Mutating an antibody Fv against Sigma-70 region 2

The target is Sigma-70 region 2 from Sphingobacterium spiritivorum: MPKETDYNTLSDQQLMILIGQDDYAGFTALYLRHIQELIQYARRLHTDEEESNDFVQEVFASLWMRRHELNLDTPLAWLYMSVRKQMLHSLRKTKKQRQIH

The starting Fv, with heavy chain (HC) and light chain (LC) each numbered sequentially: VH: QVQLVQSGAEVKKPGASVKVSCRASGYTLADHDLHWVRQAPGQGLEWMGWSHAKYNVTNYTQKFQGRVTLTTDTSINTAYMELSRLRPDDTAVYYCARLRLYGKFSLYLDPWGQGTLVTVSS VL: QSVLTQPPSASGSPGQSVTISCTGTSNDVDYFKFLSWYQHHPGKAPKLMIYEVSKRASGVPDRFSGSKSGNTASLTVSGLQAEDEADYYCNSLAGPLTLVFGGGTKLTVL

Modelled complex:
């Protein structure tokens, strides 16, 4: 049977503690648990499906790369806010392009 | 015994598509990452991407985005890799492999399928 | 592009020891903790030999050992035997959720 069963019983906070200790299996569990809901959230904010998936991937990559500096009380809230931040940066770039025209 | 068995060799023309199957036995394929790796003649192993069917997740290297589709039929415990717009340099042996993860740093591919030779020639 | 660099070839006589290197970049040394080694005989599936830098896979003889120092991992094959003649690949994370293989080393038993 797959090992995700043990990680599936852990809270997001518990997973973040393990991730901060370089537990890649913990990171994978967090990713799989939330990826589809974050993609759906990004798609509701942004019309380009491929770009929305890329934003979510970049957010998870950032979480892993910054795992030693992040102290997250609410990891899921951070993930949603980070997706929104990526989307706002994209919208500002598009608005600037329209103003030039 | 945990085992991955792949479909047989294929000969294709440039511009066509190929669909390689990978059937798992001894475990539930949908519960694990399944990775795809290829080896062109005279070359090393090249990682292509992975899928996790339970969560409906796929990930590919940039090189293969737009040309690779990874799917899974969970009712027959079988995964598929489809490569489109084939070129002669896609000639390679294609492998599927299960990713194993333990604790912090134990990450490896085991088992591997036996490989599927795809030849692309005019 | 994340790169694992291996010598293209290595050789030794029966009974000798050979060390194959695998050198990564310093961008994220944490990924190098996930390094594994695969043996590949032509016409067969690759076989897991070493994982987590130095842990031997089940059924692998103890004459195969792995280690690392800084950004360089090493596979050492001692007591070299004819059946050790194969291609050897290191593999690690290239980033979160992605893998990379080294270019491979052809080991020849003289």
């Amino acid at each position: 049977m797959p090992k995700e069963t043990d990680y599936n019983t852990l809270s997001d906070q518990q997973l973040m503690i393990l991730i901060g200790q370089d537990d890649y299996a913990g990171f994978t569990a967090l990713y799989l648990r939330h990826i589809q809901e974050l993609i759906q959230y990004a798609r509701r904010l942004h019309t380009d499906e491929e770009e929305s998936n890329d934003f979510v991937q970049e957010v998870f990559a950032s979480l892993w790369m910054r795992r030693h500096e992040l102290n997250l009380d609410t990891p899921l809230a951070w993930l949603y806010m980070s997706v929104r931040k990526q989307m706002l940066h994209s919208l500002r770039k598009t608005k600037k392009q329209r103003q030039i025209h | 015994q945990v085992q991955l068995v792949q479909s047989g060799a294929e000969v294709k023309k440039p511009g066509a598509s190929v669909k390689v199957s990978c059937r798992a036995s001894g475990y539930t394929l949908a519960d694990h990452d399944l990775h795809w790796v290829r080896q062109a003649p005279g070359q090393g192993l090249e990682w292509m991407g992975w899928s996790h069917a339970k969560y409906n997740v796929t990930n590919y290297t940039q090189k293969f985005q737009g040309r690779v589709t990874l799917t899974t039929d969970t009712s027959i415990n079988t995964a598929y890799m489809e490569l489109s717009r084939l070129r002669p340099d896609d000639t390679a042996v294609y492998y599927c492999a299960r990713l194993r993860l333990y604790g912090k740093f134990s990450l490896y591919l085991d088992p591997w399928g036996q490989g599927t030779l795809v030849t692309v020639s005019s | 592009q994340s790169v694992l660099t291996q010598p293209p070839s290595a050789s030794g006589s029966p009974g000798q020891s050979v060390t194959i290197s695998c050198t990564g970049t310093s961008n994220d040394v944490d990924y190098f903790k996930f390094l594994s080694w695969y043996q590949h005989h032509p016409g067969k599936a690759p076989k897991l030999m070493i994982y987590e830098v130095s842990k031997r896979a089940s059924g692998v003889p103890d004459r195969f050992s792995g280690s690392k120092s800084g950004n360089t991992a090493s596979l050492t094959v001692s007591g070299l035997q004819a059946e050790d003649e194969a291609d050897y690949y290191c593999n690690s994370l290239a980033g979160p959720l992605t893998l990379v293989f080294g270019g491979g080393t052809k080991l020849t038993v003289l």

All structures and mutation effects described here are inferred from computer predictions, not measured.

1. What do LC Asp28→Gly and LC Asp30→Glu, both in CDR-L1, do to the starting design? Result: Predicted affinity is essentially unchanged. Glycine gives up the packing of LC Asp28 on target Met65. LC Glu30 keeps the salt bridge to target Arg67 and no longer sits close to the like charge of target Asp22. The starting design remains the template, the best design so far, on which the next step builds.

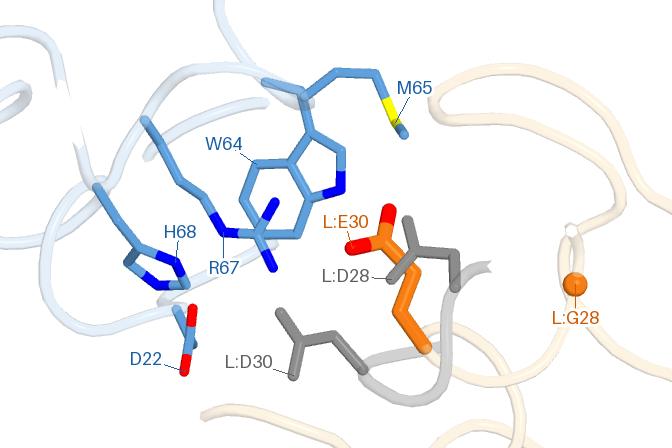
LC Asp30→Glu and Asp28→Gly near target Asp22, Met65 and Arg67, with old side chains gray, new ones orange and target residues blue. Here and below, any dashes link polar atoms that lie close in one sampled model; the description keeps to bonds found in a majority of the models.

2. How does the template respond to HC His52→Leu in CDR-H2 with LC Tyr31→Arg in CDR-L1? Result: The variant is much less likely to bind, by the model. HC His52 packs on target Leu32, and LC Tyr31 grazes target Trp64 and Met65. With both replaced, no reliable complex emerges, so neither can be singled out. The template stays.

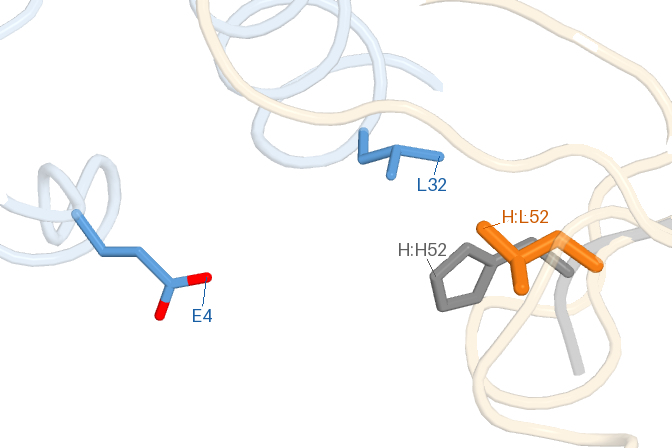
HC His52→Leu with target Glu4 and Leu32.

3. What happens with HC Tyr102→Val in CDR-H3 and LC Leu93→Phe in CDR-L3? Result: Predicted affinity falls sharply, and the pair is dropped. In the template, HC Tyr102 rests on target Lys3 and LC Leu93 on target Tyr24. Valine may be too short or phenylalanine too bulky, but the variant's placement is too uncertain to tell.

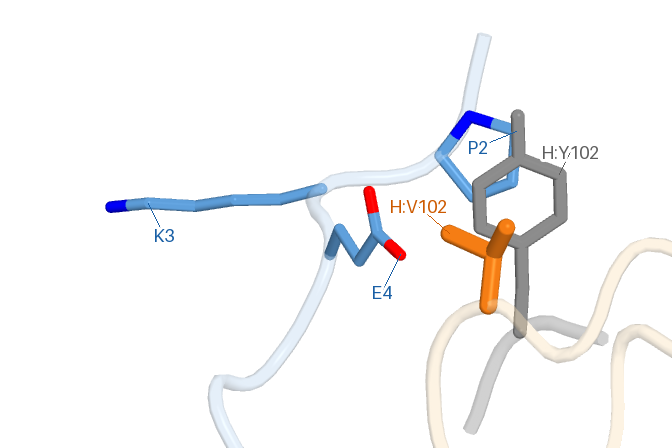
HC Tyr102→Val with target Pro2, Lys3 and Glu4.

4. What does HC Gly103→Arg do in CDR-H3? Result: It is predicted to strengthen binding, and the variant becomes the template. Glycine only brushes the target, whereas arginine's long polar side chain hydrogen-bonds to target Thr5. The Fv also shifts: HC Trp50 gains packing on target Leu32, HC Val57 reaches target Ile35, and LC Asp30 hydrogen-bonds to target Trp64, while some LC packing is lost. The benefit may come from this repositioning as much as from arginine's own bond.

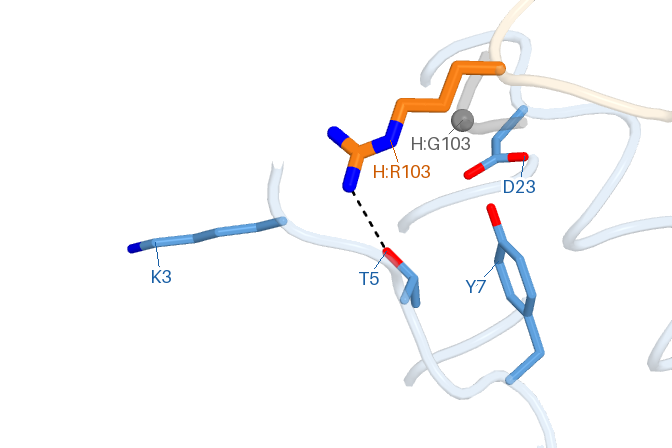
HC Gly103→Arg with target Lys3, Thr5, Tyr7 and Asp23.

5. How do HC Trp50→Met in CDR-H2 and LC Gly95→Tyr in CDR-L3 fare? Result: Predicted affinity decreases steeply, so the template is kept. The broad ring of HC Trp50 lies on target Tyr31 and Leu32, where methionine finds no stable contact. LC Tyr95 merely grazes target Asn8 and Leu32. The Fv shifts, and LC Pro96 loses its packing on target Tyr31 and Phe60. Either the missing ring or the added bulk could be responsible.

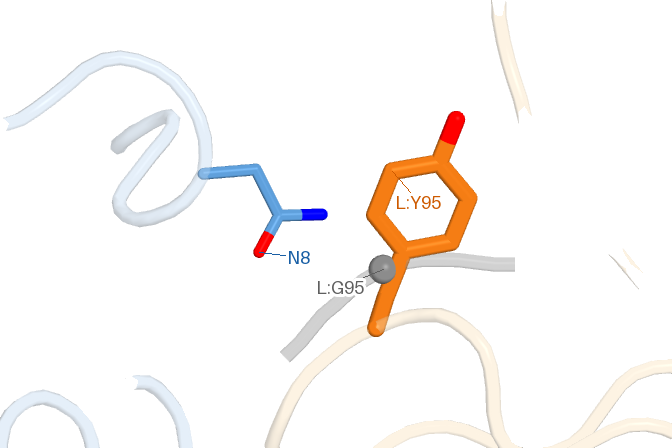
LC Gly95→Tyr near target Asn8, with the old binder laid onto the new pose.

6. What is the effect of HC Leu34→Met in CDR-H1 with HC Arg100→Met in CDR-H3? Result: The variant is more likely to bind, by the model, and takes over as the template. Neither position touches the target consistently, before or after, so contacts do not explain the gain. An effect on how the loops are supported is possible.

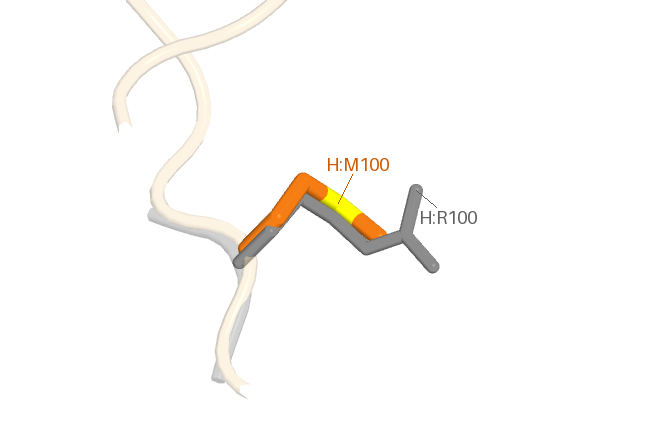
HC Arg100→Met, with no target residue near enough to draw.

7. What follows from LC Tyr31→Phe and Phe34→Trp in CDR-L1, plus LC Leu93→Ile and Leu97→Lys in CDR-L3? Result: The set is predicted to weaken binding greatly and is discarded. The Fv docks differently. LC position 31 moves from target Met65 to Ala25, and LC position 34 leaves target Tyr24 and Trp64 for Thr28 and Tyr31, although LC Ile93 still meets target Tyr24. LC Leu97 packs on target Thr28 and Tyr31 and makes a backbone hydrogen bond to target Tyr24, whereas lysine bonds to the backbone of target Gln21. A charge may suit that largely nonpolar site poorly, but it is one change among several.

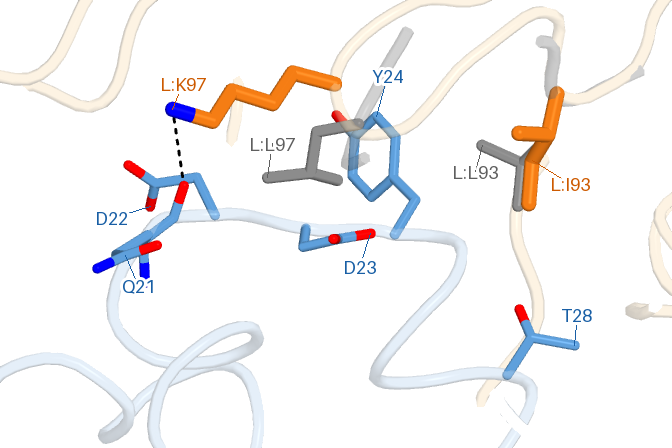
LC Leu97→Lys and Leu93→Ile near target Gln21, Tyr24 and Thr28, with the old binder laid onto the new pose.

8. What does HC Lys54→Tyr in CDR-H2 do? Result: Predicted affinity drops a long way, and the template stands. The lysine makes only glancing contact with target Asn8, yet the tyrosine variant has no dependable docking position. So small a contact does not account for the loss in this template.

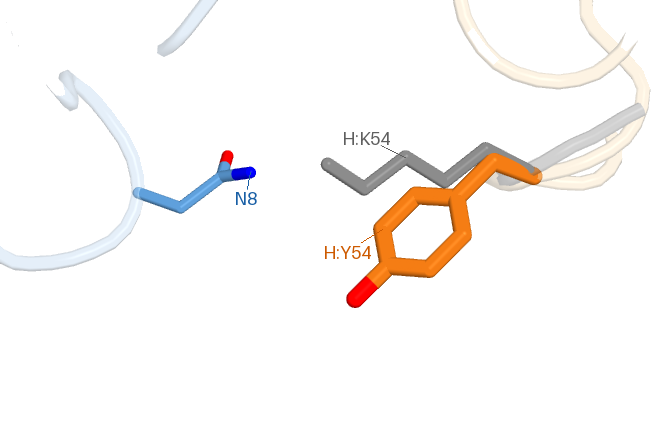
HC Lys54→Tyr near target Asn8, with the variant laid onto the earlier design's pose.

9. What happens when HC Arg103→Gly restores the original CDR-H3 residue? Result: Predicted affinity decreases, so arginine stays. In this template it has no steady target contact, and glycine just skims target Asp23. However, the reversal costs HC Tyr102 its packing on target Pro2, and LC Asp30 its contacts with target Trp64 and Met65, while CDR-L3 regains some packing. As in step 4, arginine seems to influence how the whole Fv sits.

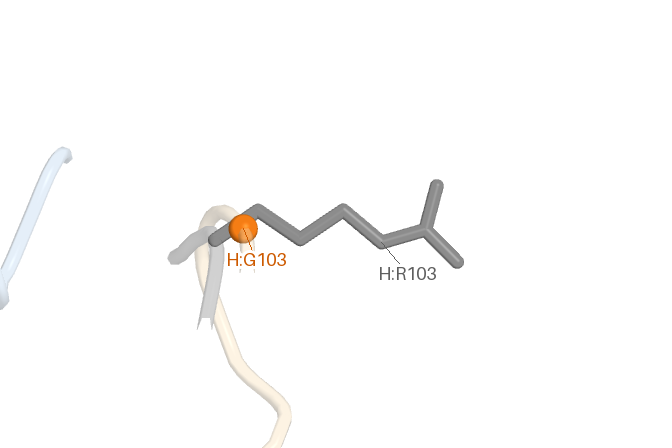
HC Arg103→Gly, with no target residue within drawing range.

10. How does LC Lys33→Tyr in CDR-L1 affect the template? Result: This mutation is predicted to weaken binding severely and is not kept. The lysine lies near the like charge of target Arg67, so a neutral residue might seem helpful, yet no trustworthy complex forms. In the starting design this lysine forms a salt bridge with target Asp22, so its charge may still be useful, or the ring may fit badly.

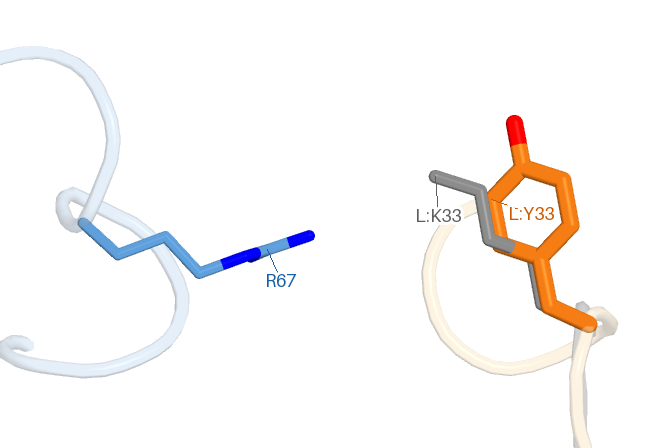
LC Lys33→Tyr near target Arg67, with the variant laid onto the earlier design's pose.

11. What do HC Trp50→Met and HC Lys54→Tyr do together in CDR-H2? Result: By the model, the Fv is far less likely to bind, and the template is unchanged. The ring that covers target Tyr31 and Leu32 is gone, and the Fv cannot be placed with confidence. Since HC Lys54→Tyr alone does similar harm in step 8, this says little about the tryptophan itself.

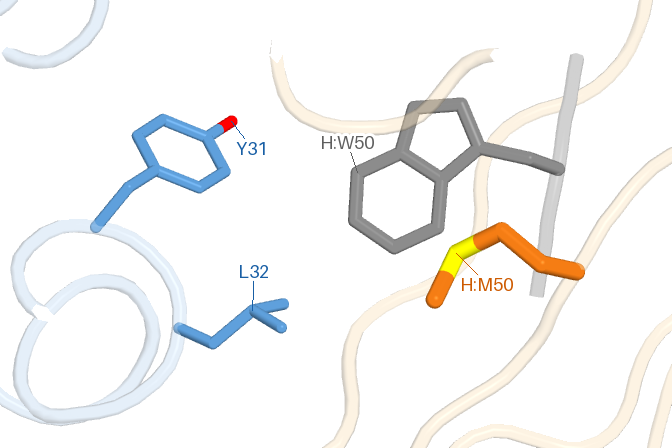
HC Trp50→Met with target Tyr31 and Leu32.

12. What about LC Lys33→Arg in CDR-L1? Result: Predicted affinity holds about level, and the template keeps lysine. Arginine sits near target Arg67 just as lysine does. Together with step 10, this suggests that a long, positive side chain suits the position despite the neighbouring like charge.

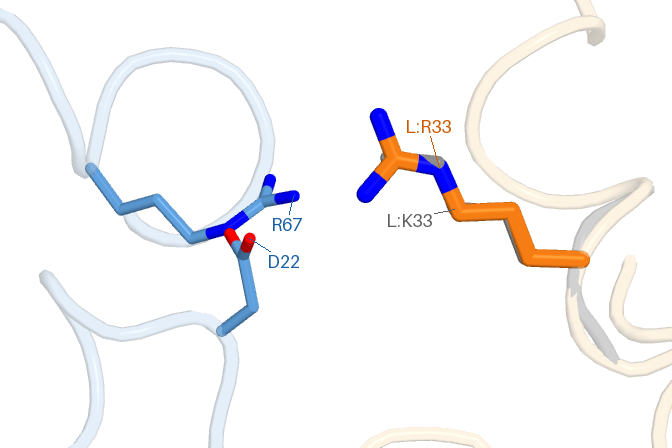
LC Lys33→Arg with target Asp22 and Arg67.

13. How do LC Asp30→Met in CDR-L1 and LC Leu97→Val in CDR-L3 fare? Result: Predicted affinity falls heavily, and both are set aside. LC Asp30 hydrogen-bonds to target Trp64, packs on Met65 and forms a salt bridge with Arg67, which methionine cannot do. Valine has less reach than LC Leu97 toward target Thr28 and Tyr31. Either loss could matter, as the variant yields no reliable structure to inspect.

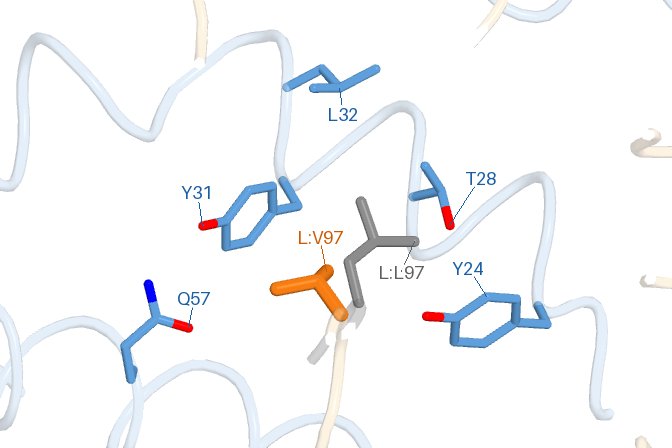
LC Leu97→Val with target Tyr24, Thr28 and Tyr31.

14. What comes of HC Asn59→Thr in CDR-H2 and HC Lys104→Arg in CDR-H3, with LC Leu93→Trp and Pro96→Glu in CDR-L3? Result: The combination is much less likely to bind, by the model, and is dropped. In the template, HC Asn59 scarcely meets the target, HC Lys104 bonds to the backbone of target Gln21, and LC Leu93 packs on target Tyr24. LC Pro96 nestles among target Phe27, Tyr31, Phe60 and Ala61. Glutamate in that hydrophobic hollow is a plausible culprit, though it is not isolated and the docking is uncertain.

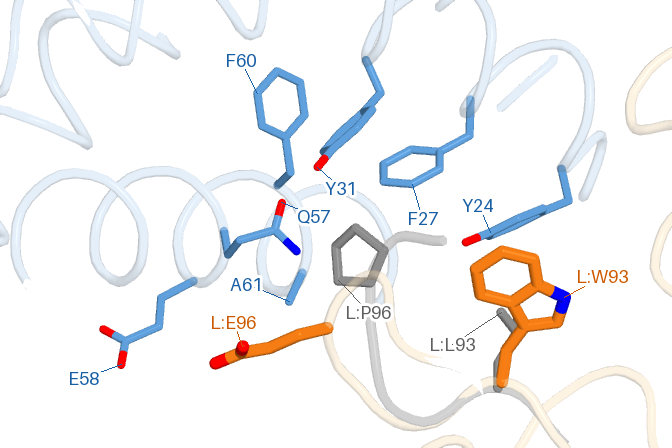
LC Pro96→Glu and Leu93→Trp near target Tyr24, Phe27, Tyr31 and Phe60, with the variant laid onto the earlier design's pose.

15. What do LC Asp30→Tyr and LC Phe34→Ser do in CDR-L1? Result: They are predicted to weaken binding, so the template stays. Serine loses the packing of LC Phe34 on target Tyr24 and Trp64. LC Tyr30 takes over those partners, but gives up aspartate's salt bridge to target Arg67 and hydrogen bond to Trp64. The substitute ring, even with new backbone hydrogen bonds to target Tyr24 elsewhere, apparently does not compensate.

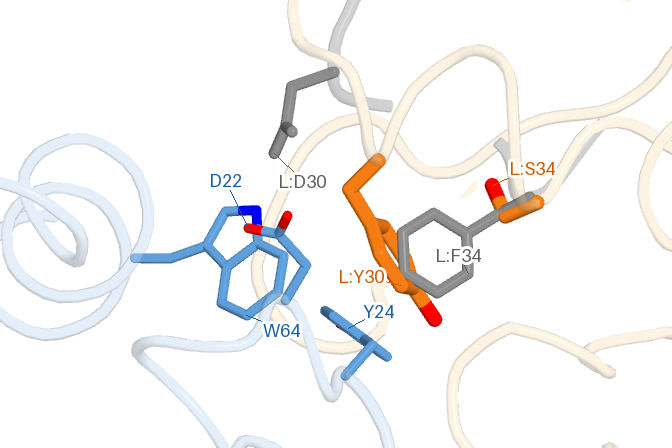
LC Asp30→Tyr and Phe34→Ser near target Asp22, Tyr24 and Trp64, with the old binder laid onto the new pose.

16. How does the template respond to HC Asp33→Leu in CDR-H1, HC Lys54→Tyr in CDR-H2, LC Phe32→Leu in CDR-L1 and LC Thr98→Ile in CDR-L3? Result: Predicted affinity rises, and this variant is the new template. HC Tyr54 packs on target Asn8, which lysine only grazes. HC position 33 and LC position 32 still lack steady contacts, and LC position 98 still just brushes target Gln57. Elsewhere, HC Tyr55 gains packing on target Arg33, and HC Arg103 forms a salt bridge with target Asp23. Given step 8, the tyrosine evidently depends on its companions, and no single mutation earns the credit.

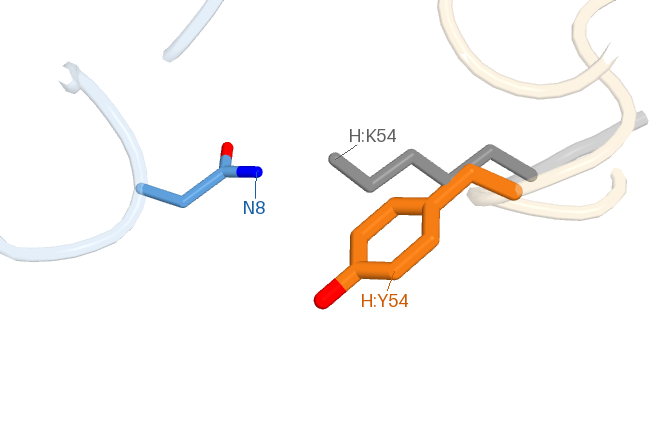
HC Lys54→Tyr with target Asn8.

17. What is the effect of HC Tyr102→Val in CDR-H3 with LC Leu97→Phe in CDR-L3? Result: Predicted affinity decreases markedly, and neither is adopted. LC Phe97 keeps leucine's contacts and adds target Phe27, though LC Pro96 slips off target Tyr31. HC Val102 keeps target Pro2 but loses Met1, and neighbouring HC Arg103 loses its salt bridge to target Asp23. The same valine features in step 3, which casts suspicion on it, but it is never tested alone.

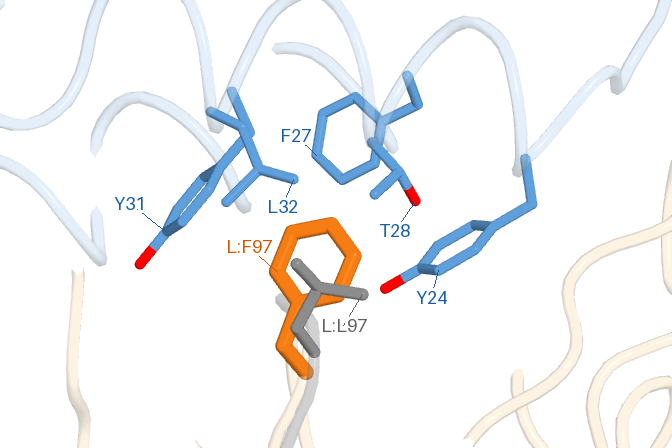
LC Leu97→Phe with target Tyr24, Phe27, Thr28 and Tyr31.

18. What happens with LC Asp30→Glu in CDR-L1 and LC Gly95→Ser in CDR-L3? Result: Predicted affinity hardly moves, and the template is retained. Glutamate keeps the salt bridge to target Arg67, trading the hydrogen bond to Trp64 for packing on Met65. LC Ser95 and the backbone of LC Pro96 gain hydrogen bonds to target Gln57, with no evident net benefit. As in step 1, either acid appears to serve at LC position 30.

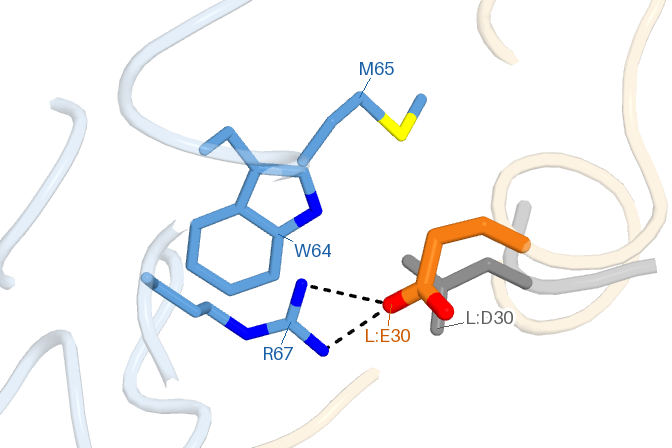
LC Asp30→Glu with target Trp64, Met65 and Arg67.

The best design overall is the template from step 16, which is far more likely to bind than the start, by the model, and has a confidently predicted interface. It carries HC Asp33→Leu, Leu34→Met, Lys54→Tyr, Arg100→Met and Gly103→Arg, with LC Phe32→Leu and Thr98→Ile.

Its sequence is: VH: QVQLVQSGAEVKKPGASVKVSCRASGYTLADHLMHWVRQAPGQGLEWMGWSHAYYNVTNYTQKFQGRVTLTTDTSINTAYMELSRLRPDDTAVYYCARLMLYRKFSLYLDPWGQGTLVTVSS VL: QSVLTQPPSASGSPGQSVTISCTGTSNDVDYLKFLSWYQHHPGKAPKLMIYEVSKRASGVPDRFSGSKSGNTASLTVSGLQAEDEADYYCNSLAGPLILVFGGGTKLTVL

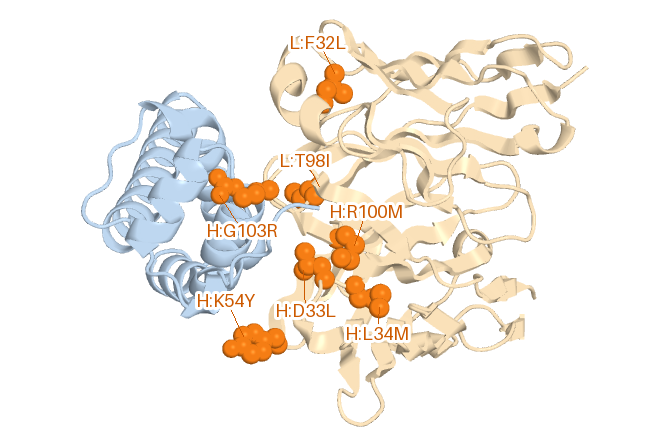
The whole final complex, with the target pale blue, the binder pale orange and side chains that differ from the start as orange spheres.

For this target, the predictions favor nonpolar and aromatic side chains against the helices. LC Pro96 fits among target Phe27, Tyr31, Phe60 and Ala61, and LC Leu97 covers target Tyr24, Thr28 and Tyr31. LC Phe34, LC Leu93 and HC Leu107 also surround target Tyr24, while HC Trp50, His52, Tyr55 and Val57 gather on target Leu32.

Around this core, they favor an acid at LC position 30 for target Arg67, lysine or arginine at LC position 33, and arginine at HC position 103 near target Asp23. HC Tyr102 is worth keeping against the target's N-terminal loop. Tyrosine at HC position 54 is favored only alongside the other step 16 mutations, and positions without target contacts can matter too.

The predictions disfavor tyrosine at LC position 33. On the weaker evidence of combined mutations, they also argue against charges at LC positions 96 and 97, larger rings at LC position 93, removing the acid at LC position 30, and shrinking HC Trp50, HC Tyr102 or LC Phe34.